# Fitting a nanobody to a PqqD family protein

The surface this nanobody covers has two parts: the edge of a β-strand, and neighbouring helices that mix greasy side chains with charged ones. It belongs to a PqqD family protein from an unclassified Elusimicrobiota bacterium, and the sequence may be just one domain of that protein.

Target: MKIKRNNKLPWRVIDDTVYIVNPASSYLYSLNPLGRRIWDLISKPVTLEFIIDKLYSEYDVDKETLKDDIEEFFRIMGTHHLIAN

Starting nanobody: QVQLQESGGGLVQAGGSLRLSCAASGRTFILYDMGWFRQAPGKEREFVAAVNGGGGSTYYADSVKGRFTISRDNAKNTVFLQMNSLKPEDTAVYYCAGGLLGLFSRSAEGYWYWGKGTQVTVSS

A model of the two together, with the target as the first chain:
């Protein structure tokens, strides 16, 4: 199962923050530097396992906590239609 | 798991100051956006302030702008809320919150870990 950006949404980077507009919602979404790193990783379809392993290699974090956080991150991204599969 | 523990609440006269602290456990603190929300009895939980995880950018509800300052100490895994010029309407339970999503829409939806809250009471 692979995850990618919803390529229908306009987005841009301003001062290291990704801003995404979803016309179907009333929100302007912003992603902090970690969210931007994840946004970069999903520019092509990738598995959740790939993302977790990549971030684990880049950050000094507990892997189980990271896994839980990244799963919740993508659940919320999916609820807001910011990703596709 | 990430756990959040607030402290520093109490009773203070109008015009006074308090400093809230929130200690985070876990090694992911630097990655988290951290925020403060508050809830008065019978009211909806509302956004107060946030600080992002990487850049240190801060955001405030209009009702506290100029009076409250959020800050973080990444070495100590701690976030602070300095509250000055307190008013009776600031009376609430204050909650520390953390999340990775970075939604700055003033929505609790972007925060996944929550403290138990600390009471702040401002008397006139």
């Amino acid at each position: 199962m692979k995850i990618k950006r919803n390529n229908k949404l306009p987005w841009r980077v301003i001062d290291d923050t990704v801003y995404i507009v979803n016309p179907a919602s009333s929100y302007l979404y912003s992603l902090n530097p970690l969210g931007r790193r994840i946004w970069d990783l999903i520019s092509k379809p990738v598995t959740l396992e790939f993302i977790i392993d990549k971030l684990y290699s880049e950050y000094d974090v507990d892997k189980e906590t990271l896994k839980d956080d990244i799963e919740e991150f993508f659940r919320i991204m999916g609820t807001h239609h910011l990703i596709a599969n | 798991q990430v756990q959040l523990q607030e402290s520093g609440g109490g009773l203070v006269q109008a015009g006074g100051s308090l400093r809230l602290s929130c200690a985070a456990s876990g090694r992911t603190f630097i990655l988290y956006d951290m925020g403060w929300f508050r809830q008065a009895p019978g009211k909806e939980r509302e956004f107060v302030a946030a600080v992002n995880g990487g850049g240190g950018s801060t955001y405030y509800a209009d009702s506290v702008k100029g009076r409250f300052t959020i800050s973080r100490d990444n070495a100590k895994n701690t976030v602070f809320l300095q509250m000055n010029s307190l008013k009776p309407e600031d009376t609430a339970v204050y909650y520390c919150a953390g999340g990775l999503l970075g939604l700055f829409s003033r929505s609790a939806e972007g925060y996944w870990y929550w403290g138990k809250g600390t009471q702040v009471t401002v008397s006139s």

Every structure and outcome here is computed by a predictive model, with nothing measured at the bench. Numbering is sequential along each chain, without an antibody scheme. Mutations are always in the binder, and each mutant is made from, and compared with, the running best.

## CDR3 and its neighbours

What does F104N/E109Y do to the starting design?

Prediction: It scores about level, so neither mutation is kept. In CDR3, N104 meets target L28 where phenylalanine had no steady partner, and Y109 lies against target Y27 and H80, improving on glutamate's glancing touch. Binder T28, however, loses target V61.

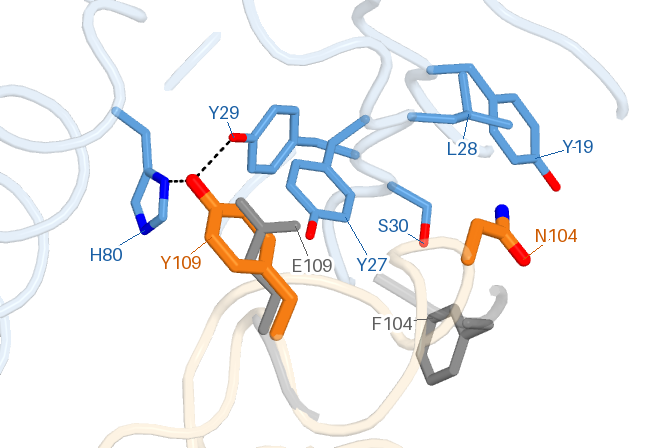
F104N/E109Y near target Y27, L28 and H80, with old side chains gray, new ones orange and target residues blue in all close-ups. These views use one predicted model apiece and draw its polar contacts as dashes; only those that persist from model to model count as bonds in the text.

How does D33Y/S105G fare?

Prediction: It scores below the starting design, and the model cannot place it reliably. D33 in CDR1 hydrogen-bonds to target N32, while S105 has no steady partner. Replacing that small polar contact with a ring is the likelier cause, though glycine could also loosen CDR3.

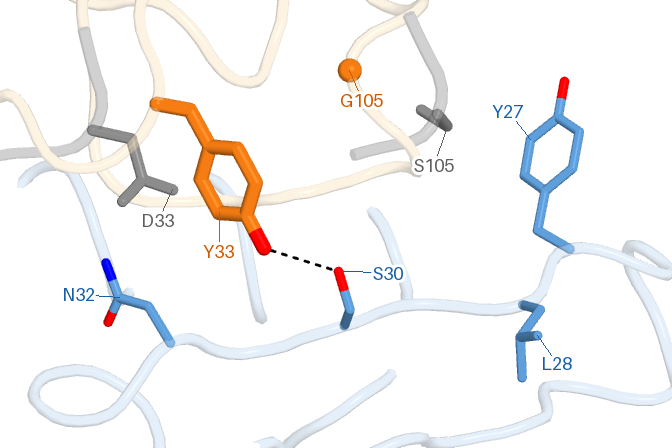
D33Y/S105G with target L28, S30 and N32.

What about L100N/Y113F?

Prediction: The pair is computed to be unfavorable, and the binding mode becomes uncertain. L100 rests against target D69, whereas Y113 makes no lasting contact. A polar asparagine may cover this helix less well than leucine.

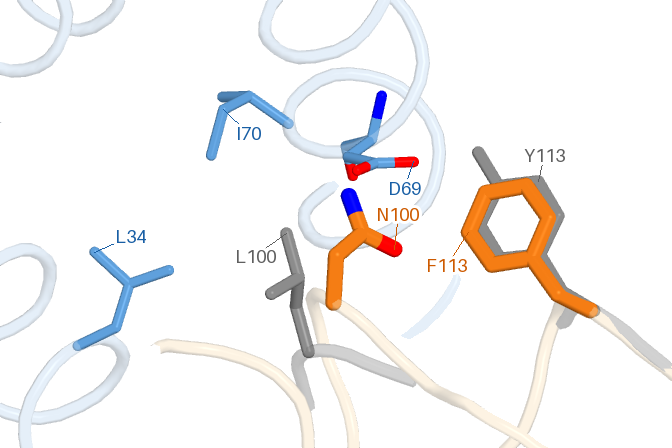
L100N/Y113F, overlaid on the earlier pose, near target L34, D69 and I70.

Does L103T/F104L change things?

Prediction: The result is roughly a tie, and the starting design stays. Threonine gives up leucine's contact with target Y29 and only grazes S30, while L104 reaches target Y19. The binder shifts, with CDR1 gaining target T65 but losing Y59.

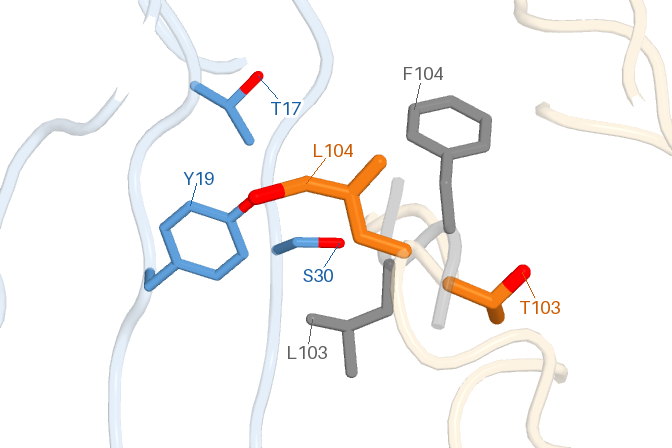
L103T/F104L with target T17, Y19 and S30.

What happens with Y32Q/G102L?

Prediction: This mutant scores below the running best, with no trustworthy pose. Binder Y32 both leans on and hydrogen-bonds to target D69, and the G102 backbone bonds to target S30. Losing the ring or crowding the strand could each explain it.

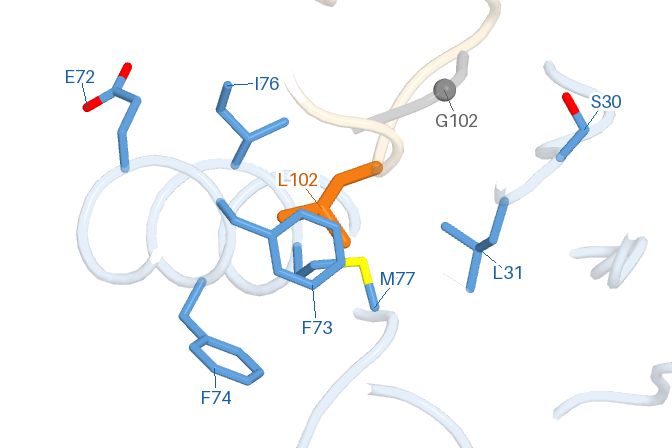
G102L, overlaid on the earlier pose, near target S30, L31 and F73.

And L100P/L101G?

Prediction: The change is computed to be unfavorable, and docking is again uncertain. L101 nestles among target L31, F73, I76 and M77, a hydrophobic patch that glycine cannot fill. Proline at 100 may also bend the loop.

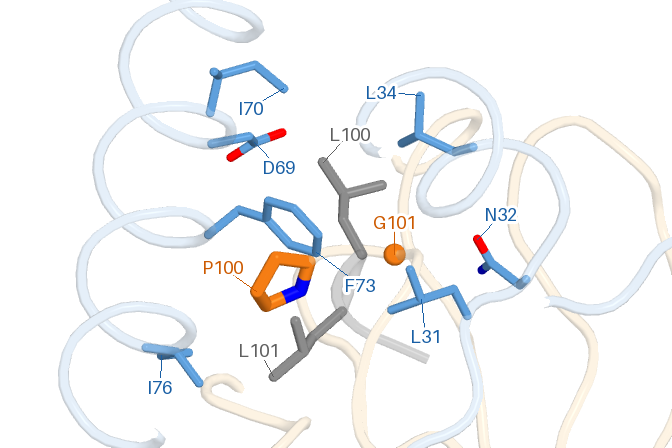
L100P/L101G with target L31, D69, F73 and I76.

Where does D33Y/L100E land?

Prediction: Below the running best, without a dependable pose. Tyrosine again replaces the aspartate that bonds to target N32, and glutamate puts a negative charge where leucine touched target D69. Repulsion is plausible, but the mutations are not tested separately.

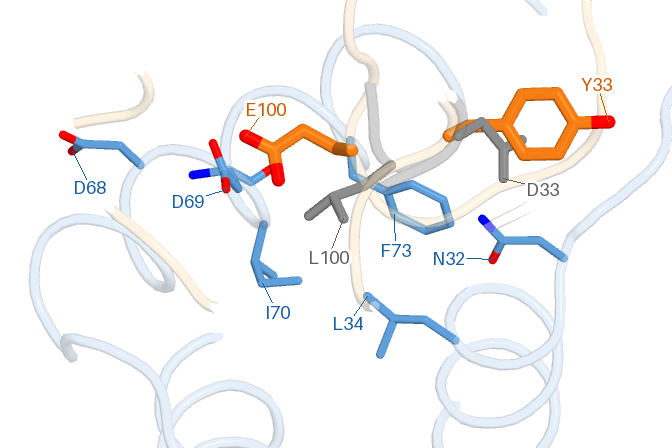
D33Y/L100E, overlaid on the earlier pose, near target N32, D68 and D69.

## The rim of the interface

What follows from G54R/Y113F?

Prediction: The computed effect is unfavorable, and no clear pose emerges. G54 in CDR2 just brushes target P33, so arginine may be too large there. Y113F appears in an earlier losing mutant too, so it remains a suspect despite Y113's lack of steady contacts.

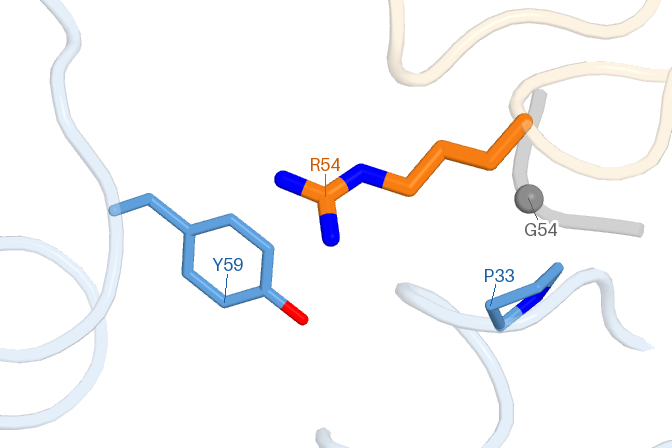
G54R with target P33 and Y59.

How does R27M/F104A compare?

Prediction: It scores above the starting design and becomes the running best. Neither old side chain had a steady partner. M27 in CDR1 now skims target T65 and D69, A104 skims S30, and binder L100 takes over target E72 from W112. These light contacts do little to explain the gain.

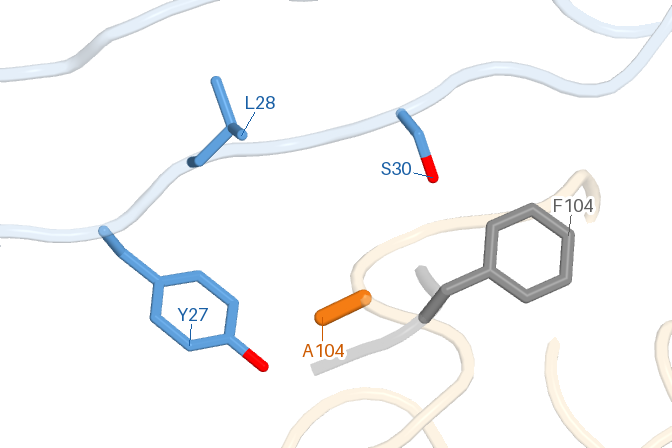
F104A with target Y27, L28 and S30.

What does L31Y/A104V bring?

Prediction: An unfavorable result. Binder Y31 keeps leucine's contact with target L34, adds Y59 and bonds through its backbone to N32, while V104 meets target L28. Binder L100 loses target E72 to W112, suggesting that the larger side chains reseat the loops.

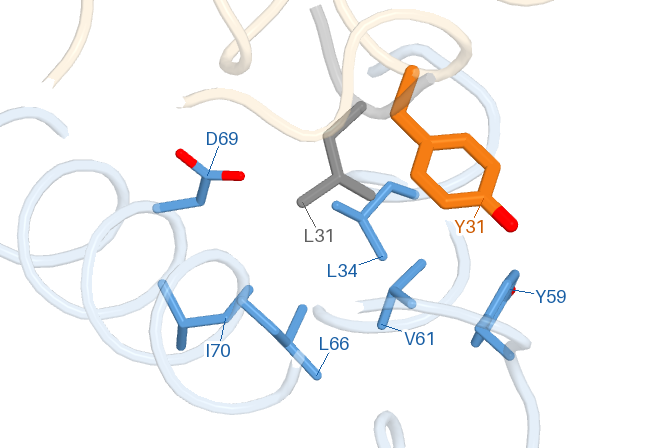
L31Y with target L34, Y59 and V61.

Next, what of T28I/L103V?

Prediction: It scores below the running best. Isoleucine keeps target V61 and adds T65, but lacks the hydroxyl with which binder T28 bonds to target D69. V103 adds target Y27 yet loses a backbone bond to S30. The extra packing may not repay those polar losses.

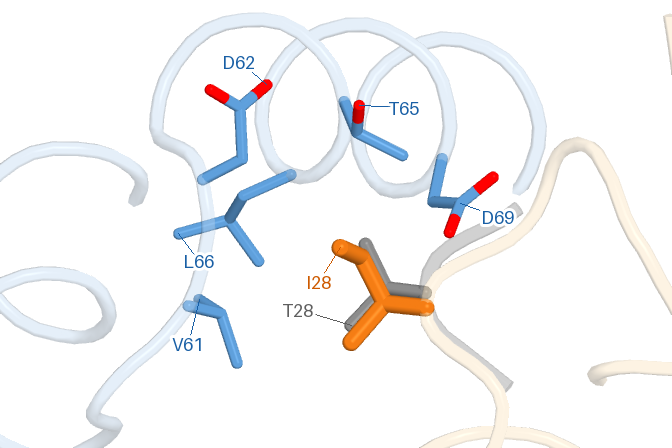
T28I with target V61, T65 and D69.

## Along the target's helices

What is the effect of E109S/Y111D?

Prediction: This mutant scores far above the running best and replaces it. Y111 in CDR3 had no steady partner, but D111 forms a salt bridge with target R75, hydrogen-bonds to H80 and rests on I76. S109 drops a faint contact with target Y27, and binder G102 now pairs backbone to backbone with target S30. An acid beside arginine and histidine is the likely reason, although both mutations arrive together.

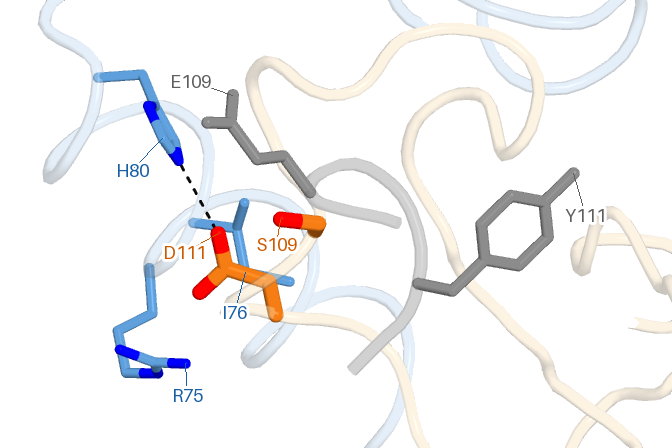
E109S/Y111D with target R75, I76 and H80.

How about Y32W/G55S?

Prediction: The pair is computed to be unfavorable. Tryptophan preserves tyrosine's packing and hydrogen bond with target D69, and S55 in CDR2 presses closer to target P33. The cost may lie elsewhere: binder D111 loses its salt bridge, and binder T28 its bond to the backbone of target L66.

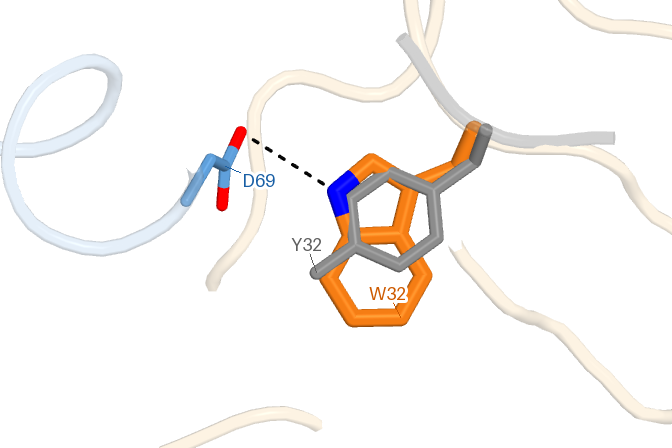
Y32W with target D69.

What does G54W/D111A do?

Prediction: It scores far below the running best. W54 covers target P33 and L34, which glycine hardly reached, but A111 gives up the bonds to target R75 and H80 and only brushes I76. Binder L101 moves from target I76 toward L34, and G102 loses its backbone pairing with target S30.

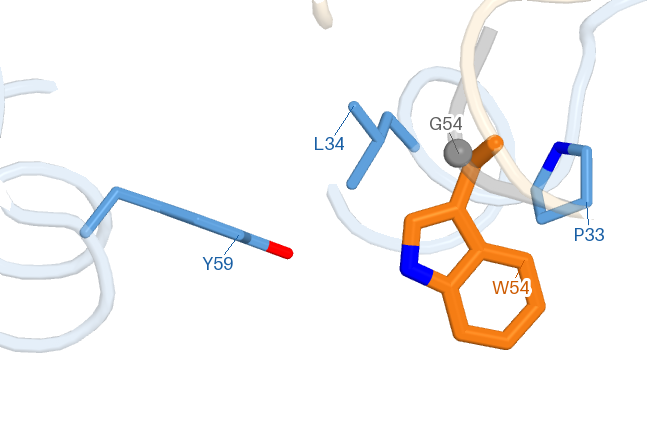
G54W with target P33, L34 and Y59.

And L31G/G54M?

Prediction: The computed effect is strongly unfavorable. Binder G31 keeps the backbone bond to target N32 but vacates L34, while M54 spreads over target P33, L34 and Y59. Binder L101 and G102 change partners just as in the previous mutant, so bulk at 54 may pull CDR3 out of place.

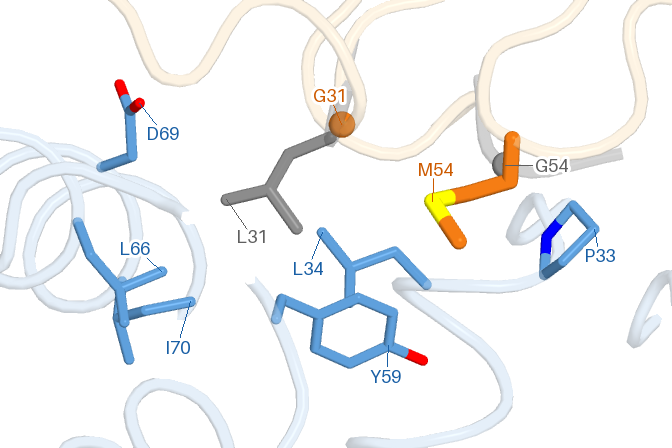
L31G/G54M with target P33, L34 and Y59.

## The strand edge

How does L103T/S105D turn out?

Prediction: It scores above the running best and is carried forward. L103 has no steady partner by this stage, and threonine lightly touches target L28, Y29 and S30. D105 loses serine's faint contacts with that strand, while binder I30 gains target L34. Threonine often suits extended backbones, but the contacts offer no clear explanation, and L103T was also part of an earlier tie.

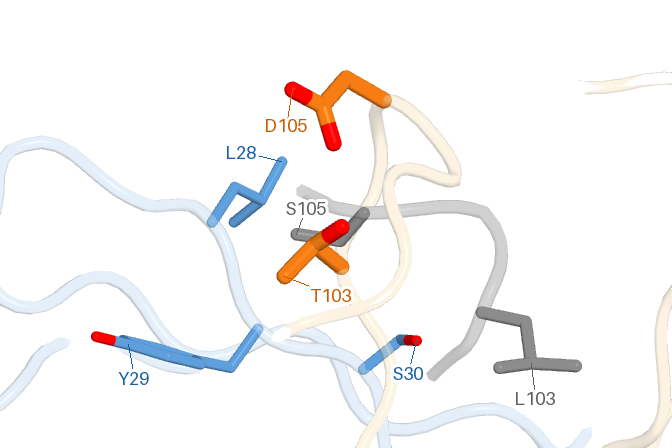
L103T/S105D with target L28, Y29 and S30.

What comes of L100Y/G102T?

Prediction: This mutant scores far below the running best. Y100 keeps leucine's contacts with target E72, F73 and I76 and adds a bond to the F73 backbone. T102 retains the pairing with target S30 and bonds to it further. The contacts do not explain the drop, though strain from larger side chains is possible.

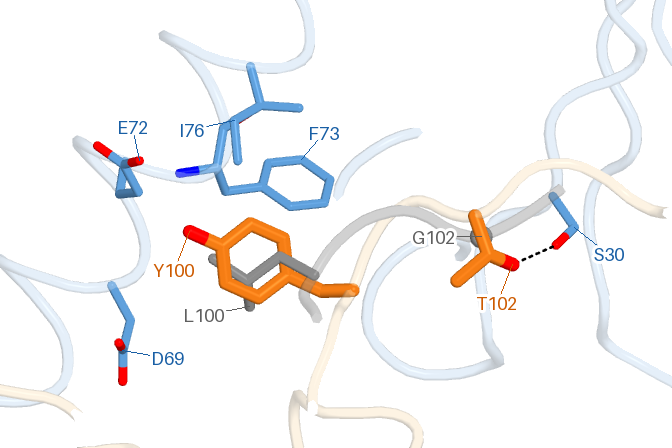
L100Y/G102T with target S30, E72, F73 and I76.

## What this surface asks of a binder

The overall best carries R27M/L103T/F104A/S105D/E109S/Y111D. It scores far above the start, and its predicted interface is confident.

Final nanobody: QVQLQESGGGLVQAGGSLRLSCAASGMTFILYDMGWFRQAPGKEREFVAAVNGGGGSTYYADSVKGRFTISRDNAKNTVFLQMNSLKPEDTAVYYCAGGLLGTADRSASGDWYWGKGTQVTVSS

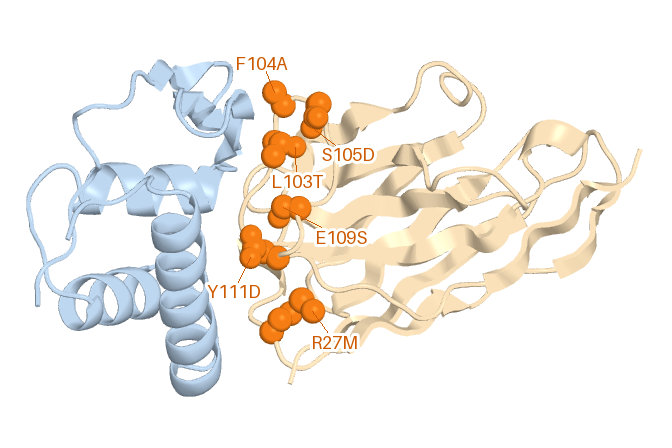
The final complex, with the target pale blue, the binder pale orange and side chains that differ from the start as orange spheres.

Since mutations came in pairs, single-position preferences are inferences. In CDR3, the predictions favor leucines at 100 and 101, against the hydrophobic surface around target I76. They favor glycine at 102 and alanine at 104, whose backbones pair with target S30 and L28. They also favor aspartate at 111, which holds target I76 and H80 in the final model, although the R75 salt bridge is not evident there.

In CDR1, the favored arrangement has T28 and Y32 hydrogen-bonding to target D69, D33 bonding to target N32, and hydrophobic I30 and L31 covering target L34.

The predictions argue against bulk at binder positions 54 and 102, against replacing L100 or L101, and against removing the polar groups at 28 and 111. Extra contacts alone are a poor guide, as several mutants gain them and still score lower.